The target is a DNA-binding, helix-turn-helix domain-containing protein from a viral metagenome.

Target sequence: MRTVQNDRKIKLIEKRLKRIEEMIDLLPTVTSFDLKQLELIDKKILNVLHVKGTDGATTTEIADNLGYEDPEGSGRVTVYRRLKRIERVTSRAKGLPFVITESRRWFLNFDDYDFRIKDDVLEKIE

Starting nanobody, numbered sequentially along its chain: QVQLVESGGGLVQAGGSLRLSCAASGRTISTYDAGWFRQAPGKEREFVAVVLDDGIHIDYAHSVKGRFTISRDNAKNTVYLQMNSLKPEDTAVYYCAVDDPSSYRGEFDYWGQGTQVTVSS

Modelled complex:
Amino acid sequence: MRTVQNDRKIKLIEKRLKRIEEMIDLLPTVTSFDLKQLELIDKKILNVLHVKGTDGATTTEIADNLGYEDPEGSGRVTVYRRLKRIERVTSRAKGLPFVITESRRWFLNFDDYDFRIKDDVLEKIE
Amino acid sequence: QVQLVESGGGLVQAGGSLRLSCAASGRTISTYDAGWFRQAPGKEREFVAVVLDDGIHIDYAHSVKGRFTISRDNAKNTVYLQMNSLKPEDTAVYYCAVDDPSSYRGEFDYWGQGTQVTVSS
């Protein structure tokens, strides 16, 4: 009797542990710790891409959204250099980049990460 | 390491044109951002133009926009600055510079010796 009930409790615990392990295998959540090596401008770029979702954005569109005076010139140049830095820094730190590019559009890496953008994770654009 | 050598400077009358070349050696610079800067006597060095590693992201100082064109030829490991409608205010030593995007951002890492451009009125 006690041994059979112990076996049931052990099996229940094992099932919960496996569910917890499966939850841990879910996409990693981007947190303020993961973002501490990024500057305010990088976080604003990530927020723009988060709003764009799977549509992504060109560097000009990102620069325009951020209010650059010259989104077709200096604005998109600045954004492209920041995106390359974000890609490089996050690849080195996490093994996979936070941002990806395809056909001159940039996207958050939703395949590998679950992005949550909150006030305490990113600075608000004023 | 990367060595940069500018050429094509000289004396030109206002309204004239010059084409500057920047030949890179030691390493291929196709993955580098490349730029032109200038320094007039008694002034700080100033930005003129930049072309990023994709050859598409390009920017100019406001004072040269529409008159100057930056380009790159990765097969020749060379960066160019076409300067048209030159003005006496364009008189300066012109420097080529490149920035390896794999380094920490902020500064161009490699610089040429410069080439003098003098525009007479």

All structures and binding effects here are predicted by computation, not measured in a laboratory.

## Positions 50, 53 and 104

Can V50I, D53E and Y104R together be regarded as beneficial for engaging the target? No, they are predicted to be highly detrimental. In the starting design, Asp53 in CDR2 hydrogen-bonds to target Tyr80 and forms a salt bridge with target Lys84, while the binder's Val50 and Tyr104 only graze target Val77 and Arg85. The mutant has no reliable pose. A longer acid may misplace the bridge, or the new arginine may repel Arg85.

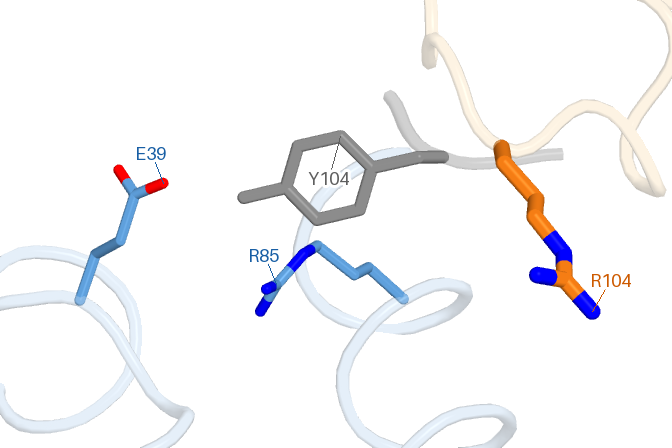
Y104R is overlaid on the earlier pose near target Glu39 and Arg85, with the old side chain gray, the new one orange and target residues blue. In every panel, a dashed line is a polar contact in that particular model; some don't hold up in repeat predictions, and the text doesn't count them.

## Position 59

Following D59N, how does the binder compare with the working design? It is predicted to bind worse. Asp59 in CDR2 rests against target Gly73 and Ser74, close to the like charge of target Asp70. A neutral amide ought to ease that repulsion, yet the mutant cannot be placed with confidence, and the contacts do not explain why.

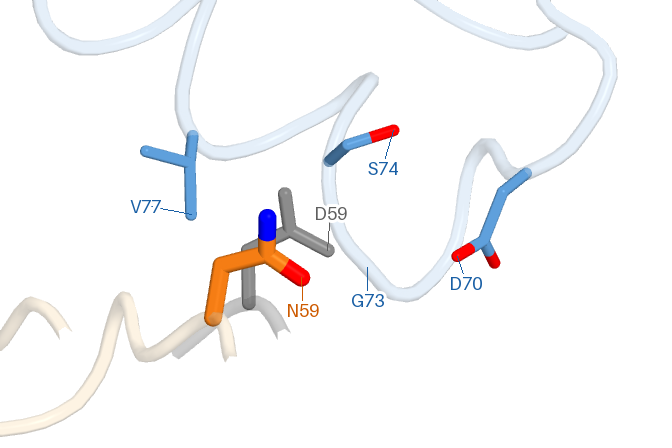
D59N is shown with target Asp70, Gly73, Ser74 and Val77.

## Position 105

Is the R105S mutant predicted to improve on the working design? No, the two are roughly equal. Arg105 in CDR3 forms a salt bridge with target Glu39 but also lies near the positive target Arg85, whereas serine makes no lasting contact. Losing an attraction and a repulsion together may cancel out. Arg105 stays.

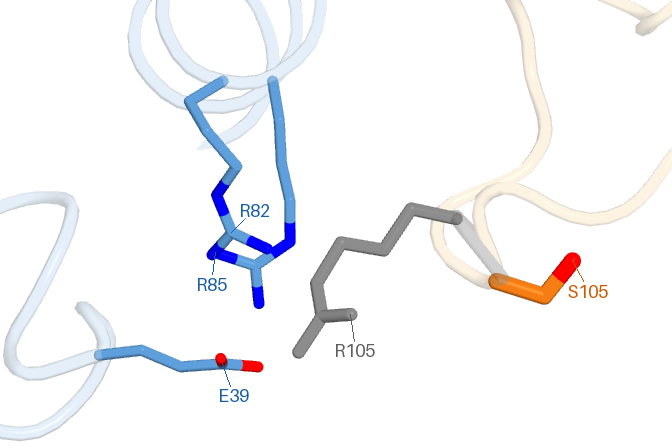
R105S is shown with target Glu39, Arg82 and Arg85.

## Positions 52, 59 and 104

Do L52Y, D59S and Y104M sacrifice binding strength? Yes, the predicted loss is large. Leu52 in CDR2 nestles against Val77, Tyr80 and Arg81 on a target helix, where tyrosine may be too bulky. The binder's Asp59 and lightly engaged Tyr104 also change, however, and no dependable pose remains to show which replacement matters.

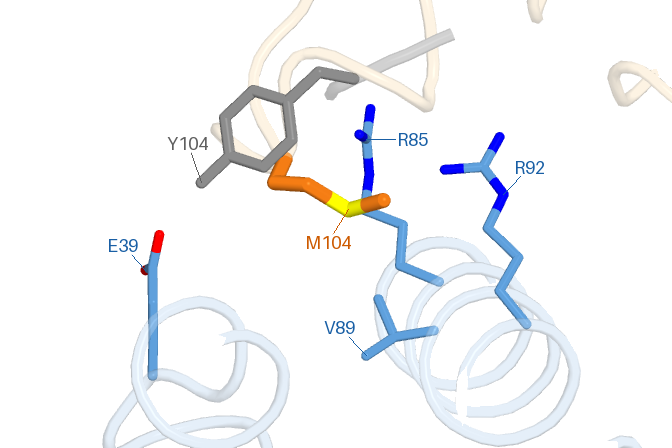
Y104M is shown with target Glu39, Arg85, Val89 and Arg92.

## Position 52

What does L52F do to the strength of the complex? It is predicted to weaken it greatly, leaving no convincing pose. This time the binder's Leu52 changes alone. Phenylalanine is also hydrophobic, so shape is the likely problem: a rigid ring may not fit where leucine meets target Val77, Tyr80 and Arg81.

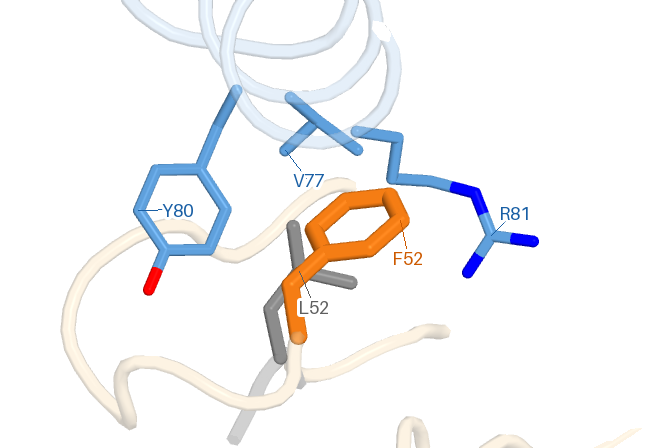
L52F is overlaid on the earlier pose beside target Val77, Tyr80 and Arg81.

## Positions 54, 59 and 101

Can D54M, D59N and P101Y be considered helpful? No, they are computed to be very harmful. The binder's Asp54 leans on target Tyr80, and Pro101 in CDR3 brushes target Lys84. The mutant's placement is uncertain. Removing two acids may reduce attraction to this basic surface, and losing proline may loosen the loop.

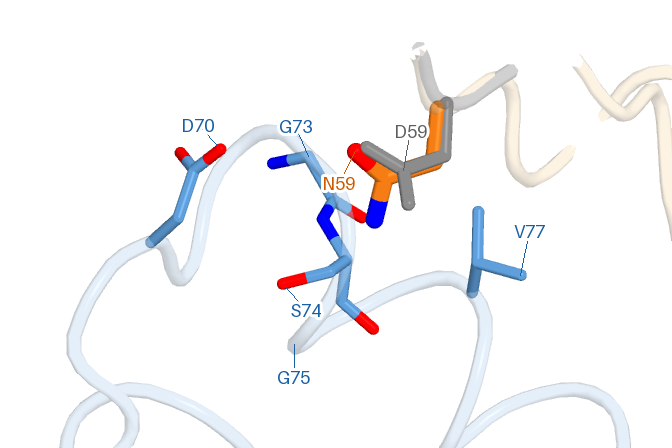
D59N is overlaid on the earlier pose near target Asp70, Gly73, Ser74 and Val77.

## Positions 52, 59 and 102

After L52Y, D59N and S102A, how does the binder compare with the working design? It is expected to bind far worse, and no trustworthy pose emerges. Alanine trims the binder's Ser102, which lies against target Arg88. The likelier causes are a ring at binder position 52 and the asparagine at 59, since similar or identical replacements fare poorly alone.

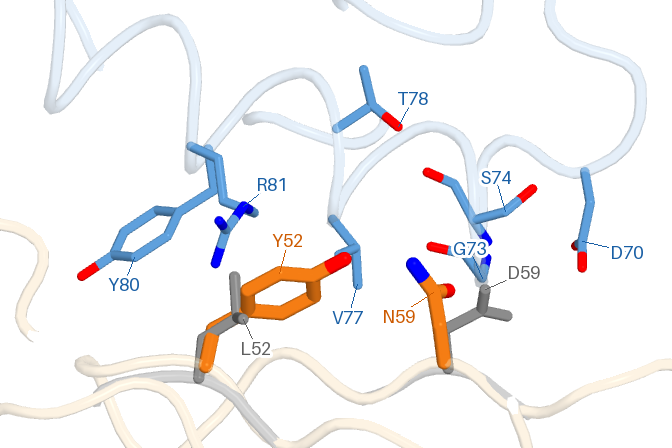
D59N and L52Y are overlaid on the earlier pose near target Asp70, Ser74, Val77, Tyr80 and Arg81.

## Position 102

Would the S102I mutant be an improvement? No, it is predicted to be about level with the working design. Serine and isoleucine at this CDR3 position both rest against target Arg88. The larger hydrophobic side chain finds no new partner, which suggests a tolerant spot with little to gain. Ser102 is retained.

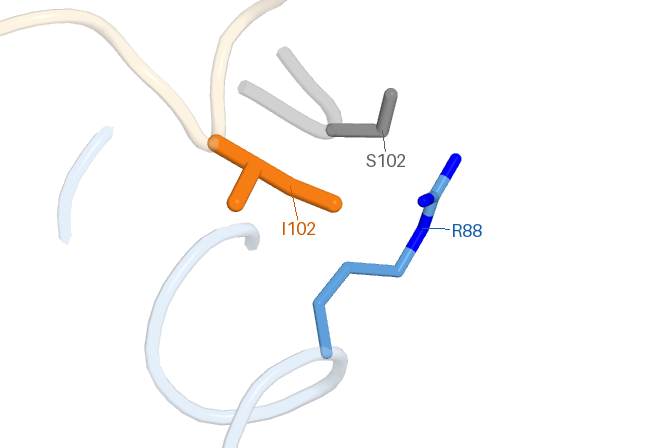
S102I is shown beside target Arg88, with the old binder overlaid on the new pose.

## Positions 52, 54 and 103

Do L52S, D54S and S103N cost binding strength? Yes, a great deal is predicted to be lost, along with any well-defined pose. The binder's Ser103 has no stable contact to give up, but Leu52 and Asp54 both touch target Tyr80. Two small polar serines probably leave that ring and neighboring Val77 poorly covered.

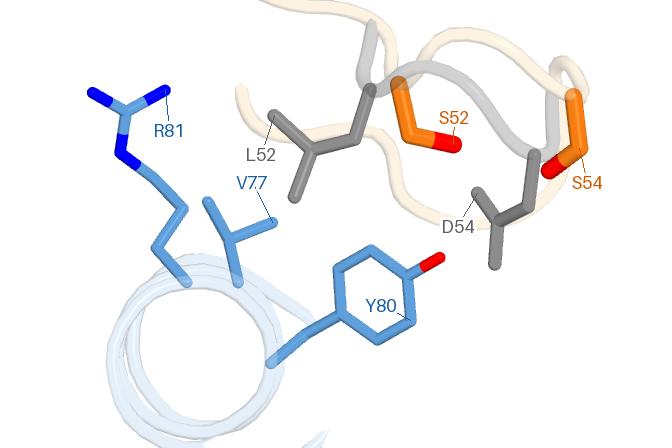
L52S and D54S are overlaid on the earlier pose beside target Val77, Tyr80 and Arg81.

## Positions 52, 103 and 105

What do L52I, S103Y and R105Q do to the complex? They weaken it sharply in the prediction, and its geometry becomes uncertain. Glutamine removes the charge that links the binder's Arg105 to target Glu39, though serine there is tolerated. Isoleucine branches closer to the backbone than Leu52 and may sit badly against target Val77, Tyr80 and Arg81, but the new CDR3 tyrosine could also contribute.

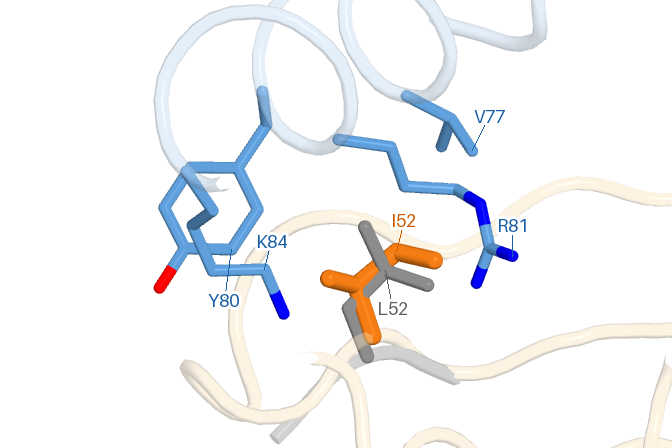
L52I is overlaid on the earlier pose beside target Val77, Tyr80, Arg81 and Lys84.

## Position 56

Can I56E be regarded as beneficial for engaging the target? Yes, it is predicted to be beneficial. Ile56 in CDR2 makes a backbone hydrogen bond to target Arg76 and lies against Arg104 in a target loop. Glutamate keeps the backbone bond and forms a salt bridge with that loop arginine, which probably explains the gain. This mutant becomes the working design.

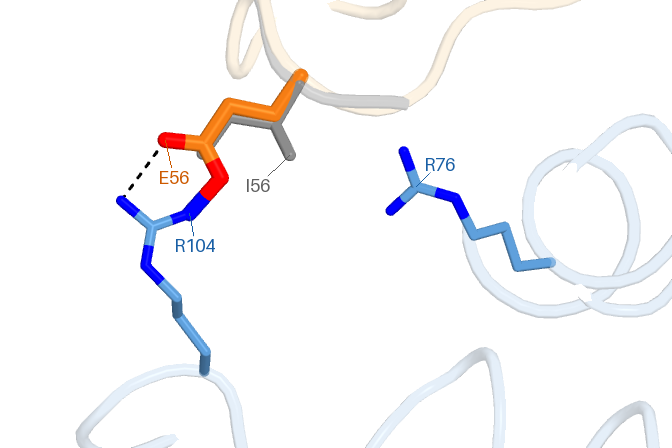
I56E is shown with target Arg76 and Arg104.

## Positions 57, 101 and 104

Following H57Q, P101Q and Y104E, how does the binder compare with the working design? It is modelled as binding far worse, without a credible pose. His57 in CDR2 hydrogen-bonds to target Thr59 and fits against target Arg76, Val77 and Tyr80, a fit that flexible glutamine may not reproduce. The binder's Tyr104, here hydrogen-bonded to target Glu39, and Pro101, just touching target Arg88, change too, so the cause is unresolved.

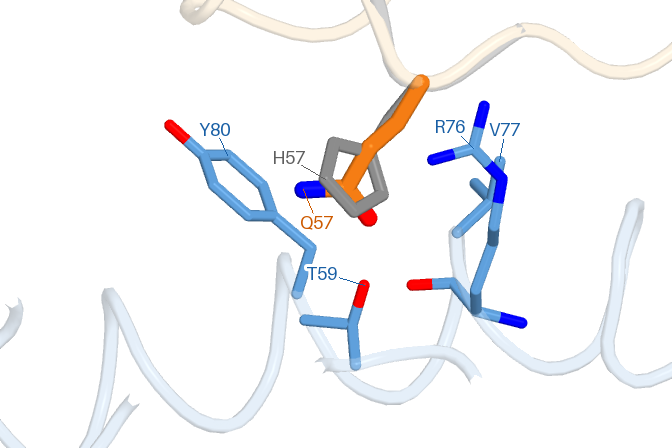
H57Q is overlaid on the earlier pose among target Thr59, Arg76, Val77 and Tyr80.

## Positions 33, 59 and 99

Is the mutant with D33I, D59N and D99E predicted to be an improvement? No, it is a long step backward. Asp33 in CDR1 and Asp99 in CDR3 both form salt bridges with target Arg81. One acid becomes hydrophobic and the other grows longer, which may leave the arginine poorly paired. With D59N also present and the pose in doubt, that remains an inference.

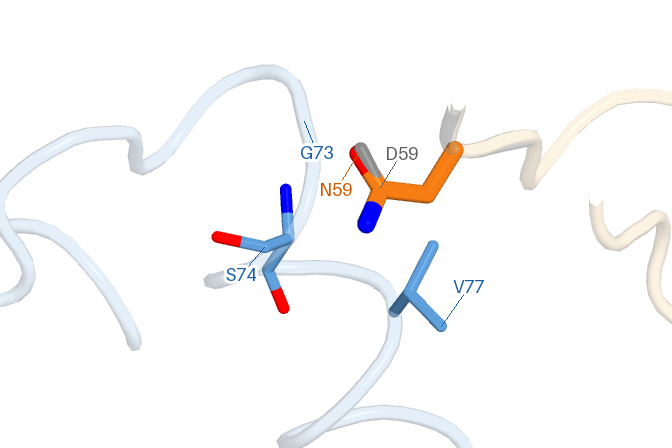
D59N is overlaid on the earlier pose beside target Gly73, Ser74 and Val77.

## Positions 56, 99 and 106

Do E56Y, D99P and G106L sacrifice binding strength? No, predicted strength improves, and all three enter the working design. The binder's Tyr56 gives up the salt bridge to target Arg104 but lies against that residue and target Arg76, keeping its backbone bond. Pro99 loses the bridge to target Arg81 and only skims it.

Where the binder's Gly106 hardly reaches Arg81, Leu106 makes a backbone hydrogen bond to it and rests against target Arg81, Arg82 and Arg85. The binder's Tyr104 also gains a backbone bond to Arg85 and contact with target Arg92. Broader packing along the arginine side chains seems to outweigh the lost bridges, though no single replacement can be credited.

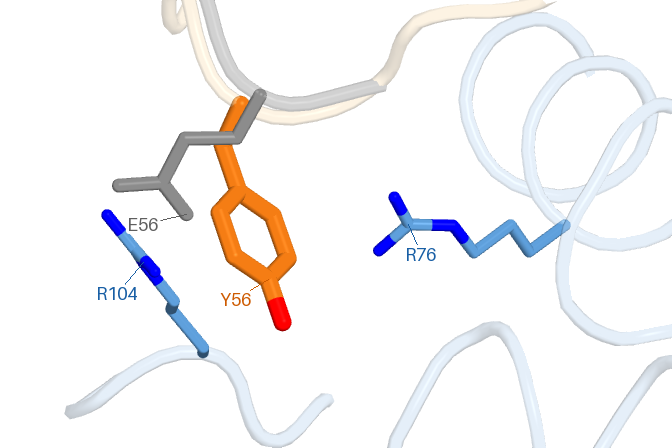
E56Y is shown with target Arg76 and Arg104.

## Positions 52, 101 and 104

What do L52I, P101S and Y104F do to the strength of the complex? They are predicted to weaken it severely, with no secure pose. The binder's Pro101 now makes a backbone hydrogen bond to target Arg88, and Tyr104 lies against target Val89 and Arg92. Serine may relax CDR3, phenylalanine lacks the hydroxyl, and isoleucine may again disturb the fit of CDR2 against target Tyr80.

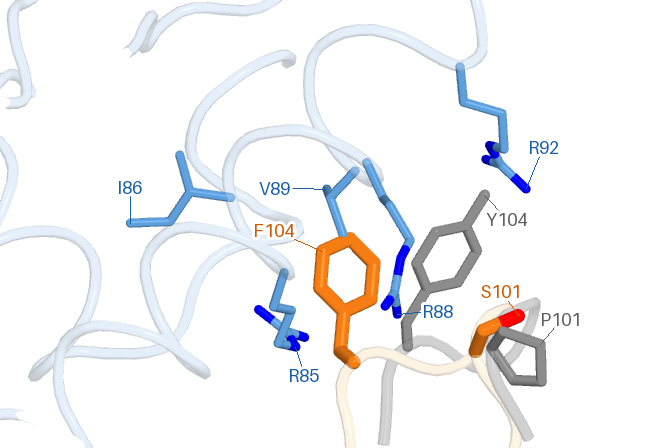
Y104F and P101S are overlaid on the earlier pose near target Arg85, Arg88, Val89 and Arg92.

## Positions 59, 103 and 109

Can D59N, S103Y and D109E be counted as beneficial? Yes, the prediction favors them, and the working design takes all three. The binder's Asn59 keeps its contact with target Gly73 and its hydrogen bond to the backbone of target Ser74. It loses a contact with target Val77 but sheds the like charge near target Asp70.

In CDR3, Ser103 makes a backbone bond to target Arg88, whereas Tyr103 spreads across target Arg81, Lys84 and Arg85. Neither acid at binder position 109 makes a lasting contact, and the binder's Asp53 regains its bridge to Lys84. The ring is a plausible source of the gain, but it is not tested alone. D59N is unfavorable by itself in the starting design, so its effect may depend on context.

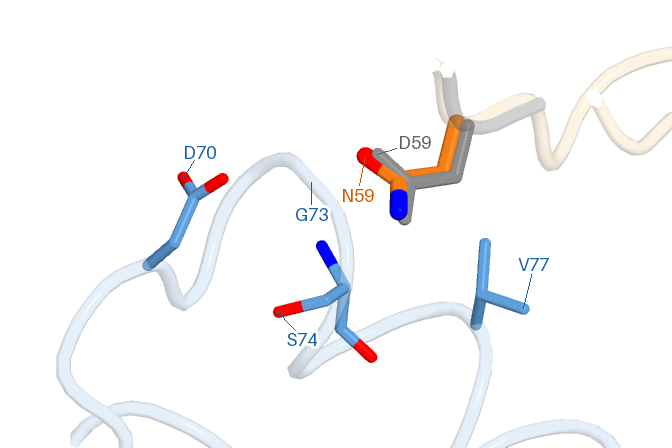
D59N is shown with target Asp70, Gly73, Ser74 and Val77.

## Position 57

Following H57Y, how does the binder compare with the working design? It is predicted to bind worse. Like histidine, tyrosine hydrogen-bonds to target Thr59 and touches target Arg76 and Tyr80, but its CDR2 neighbors change partners. Asp54 trades target Tyr80 for a salt bridge with target Arg104, Asp53 loses its bridge to target Lys84, and Tyr56 loses its backbone bond to Arg76. The larger ring apparently displaces the loop, so His57 stays.

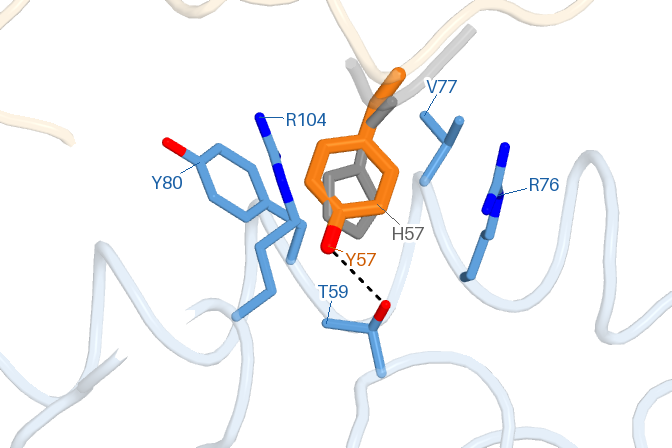
H57Y is shown with target Thr59, Arg76, Val77, Tyr80 and Arg104.

## Position 104

Is the Y104E mutant predicted to improve on the working design? No, it is roughly equal. The binder's Tyr104 touches target Arg88, Val89 and Arg92 and hydrogen-bonds to the last. Glutamate keeps the backbone bond to target Arg85 and forms a salt bridge with Arg92, but leaves Arg88 and Val89, while the binder's Pro101 loses its backbone bond to Arg88. Charge pairing seems to offset these losses, and Tyr104 remains.

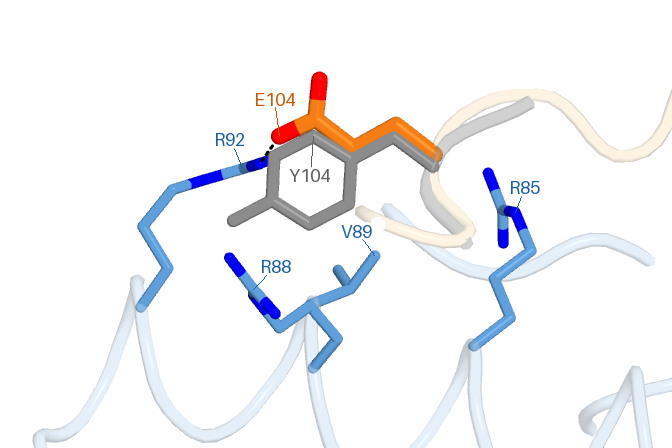
Y104E is shown with target Arg85, Arg88, Val89 and Arg92.

## What does this target want from a binder?

The best design carries I56Y, D59N, D99P, S103Y, G106L and D109E. It is predicted to bind far better than the starting nanobody, with a confidently modelled interface.

Final sequence: QVQLVESGGGLVQAGGSLRLSCAASGRTISTYDAGWFRQAPGKEREFVAVVLDDGYHINYAHSVKGRFTISRDNAKNTVYLQMNSLKPEDTAVYYCAVPDPSYYRLEFEYWGQGTQVTVSS

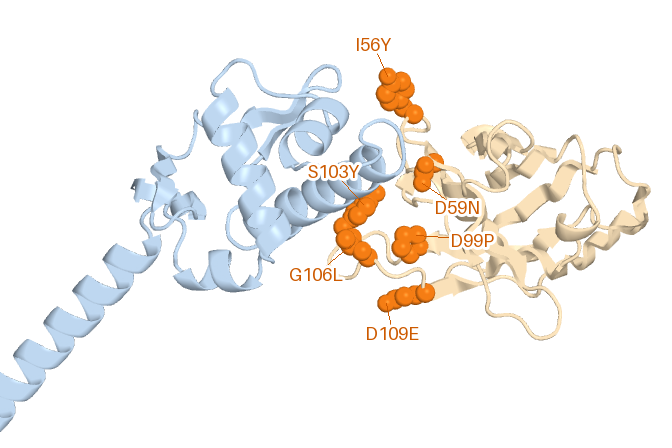
The final complex has the target in pale blue, the binder in pale orange and the side chains that differ from the start as orange spheres.

The predictions favor a closely fitted CDR2, with Leu52 against target Val77, Tyr80 and Arg81, and the compact ring of His57 bonded to target Thr59. Binder position 56 does well with an acid or, alongside CDR3 changes, a tyrosine facing target Arg104. The binder's Asp33, Asp53 and Lys65 supply salt bridges to target Arg81, Lys84 and Asp70, respectively.

In CDR3, the favored designs lay large side chains along the target's basic helix: Tyr103 and Leu106 around Arg81 and Arg85, and tyrosine or glutamate at binder position 104 beside Arg92. Binder positions 102 and 105 appear tolerant in the starting design.

The predictions argue against a larger ring at binder position 57 and against replacing Leu52. Every mutant that changes Leu52 fares far worse, although only phenylalanine is tested alone. They also suggest caution with Pro101, and with removing the acid at binder position 59 as a lone change.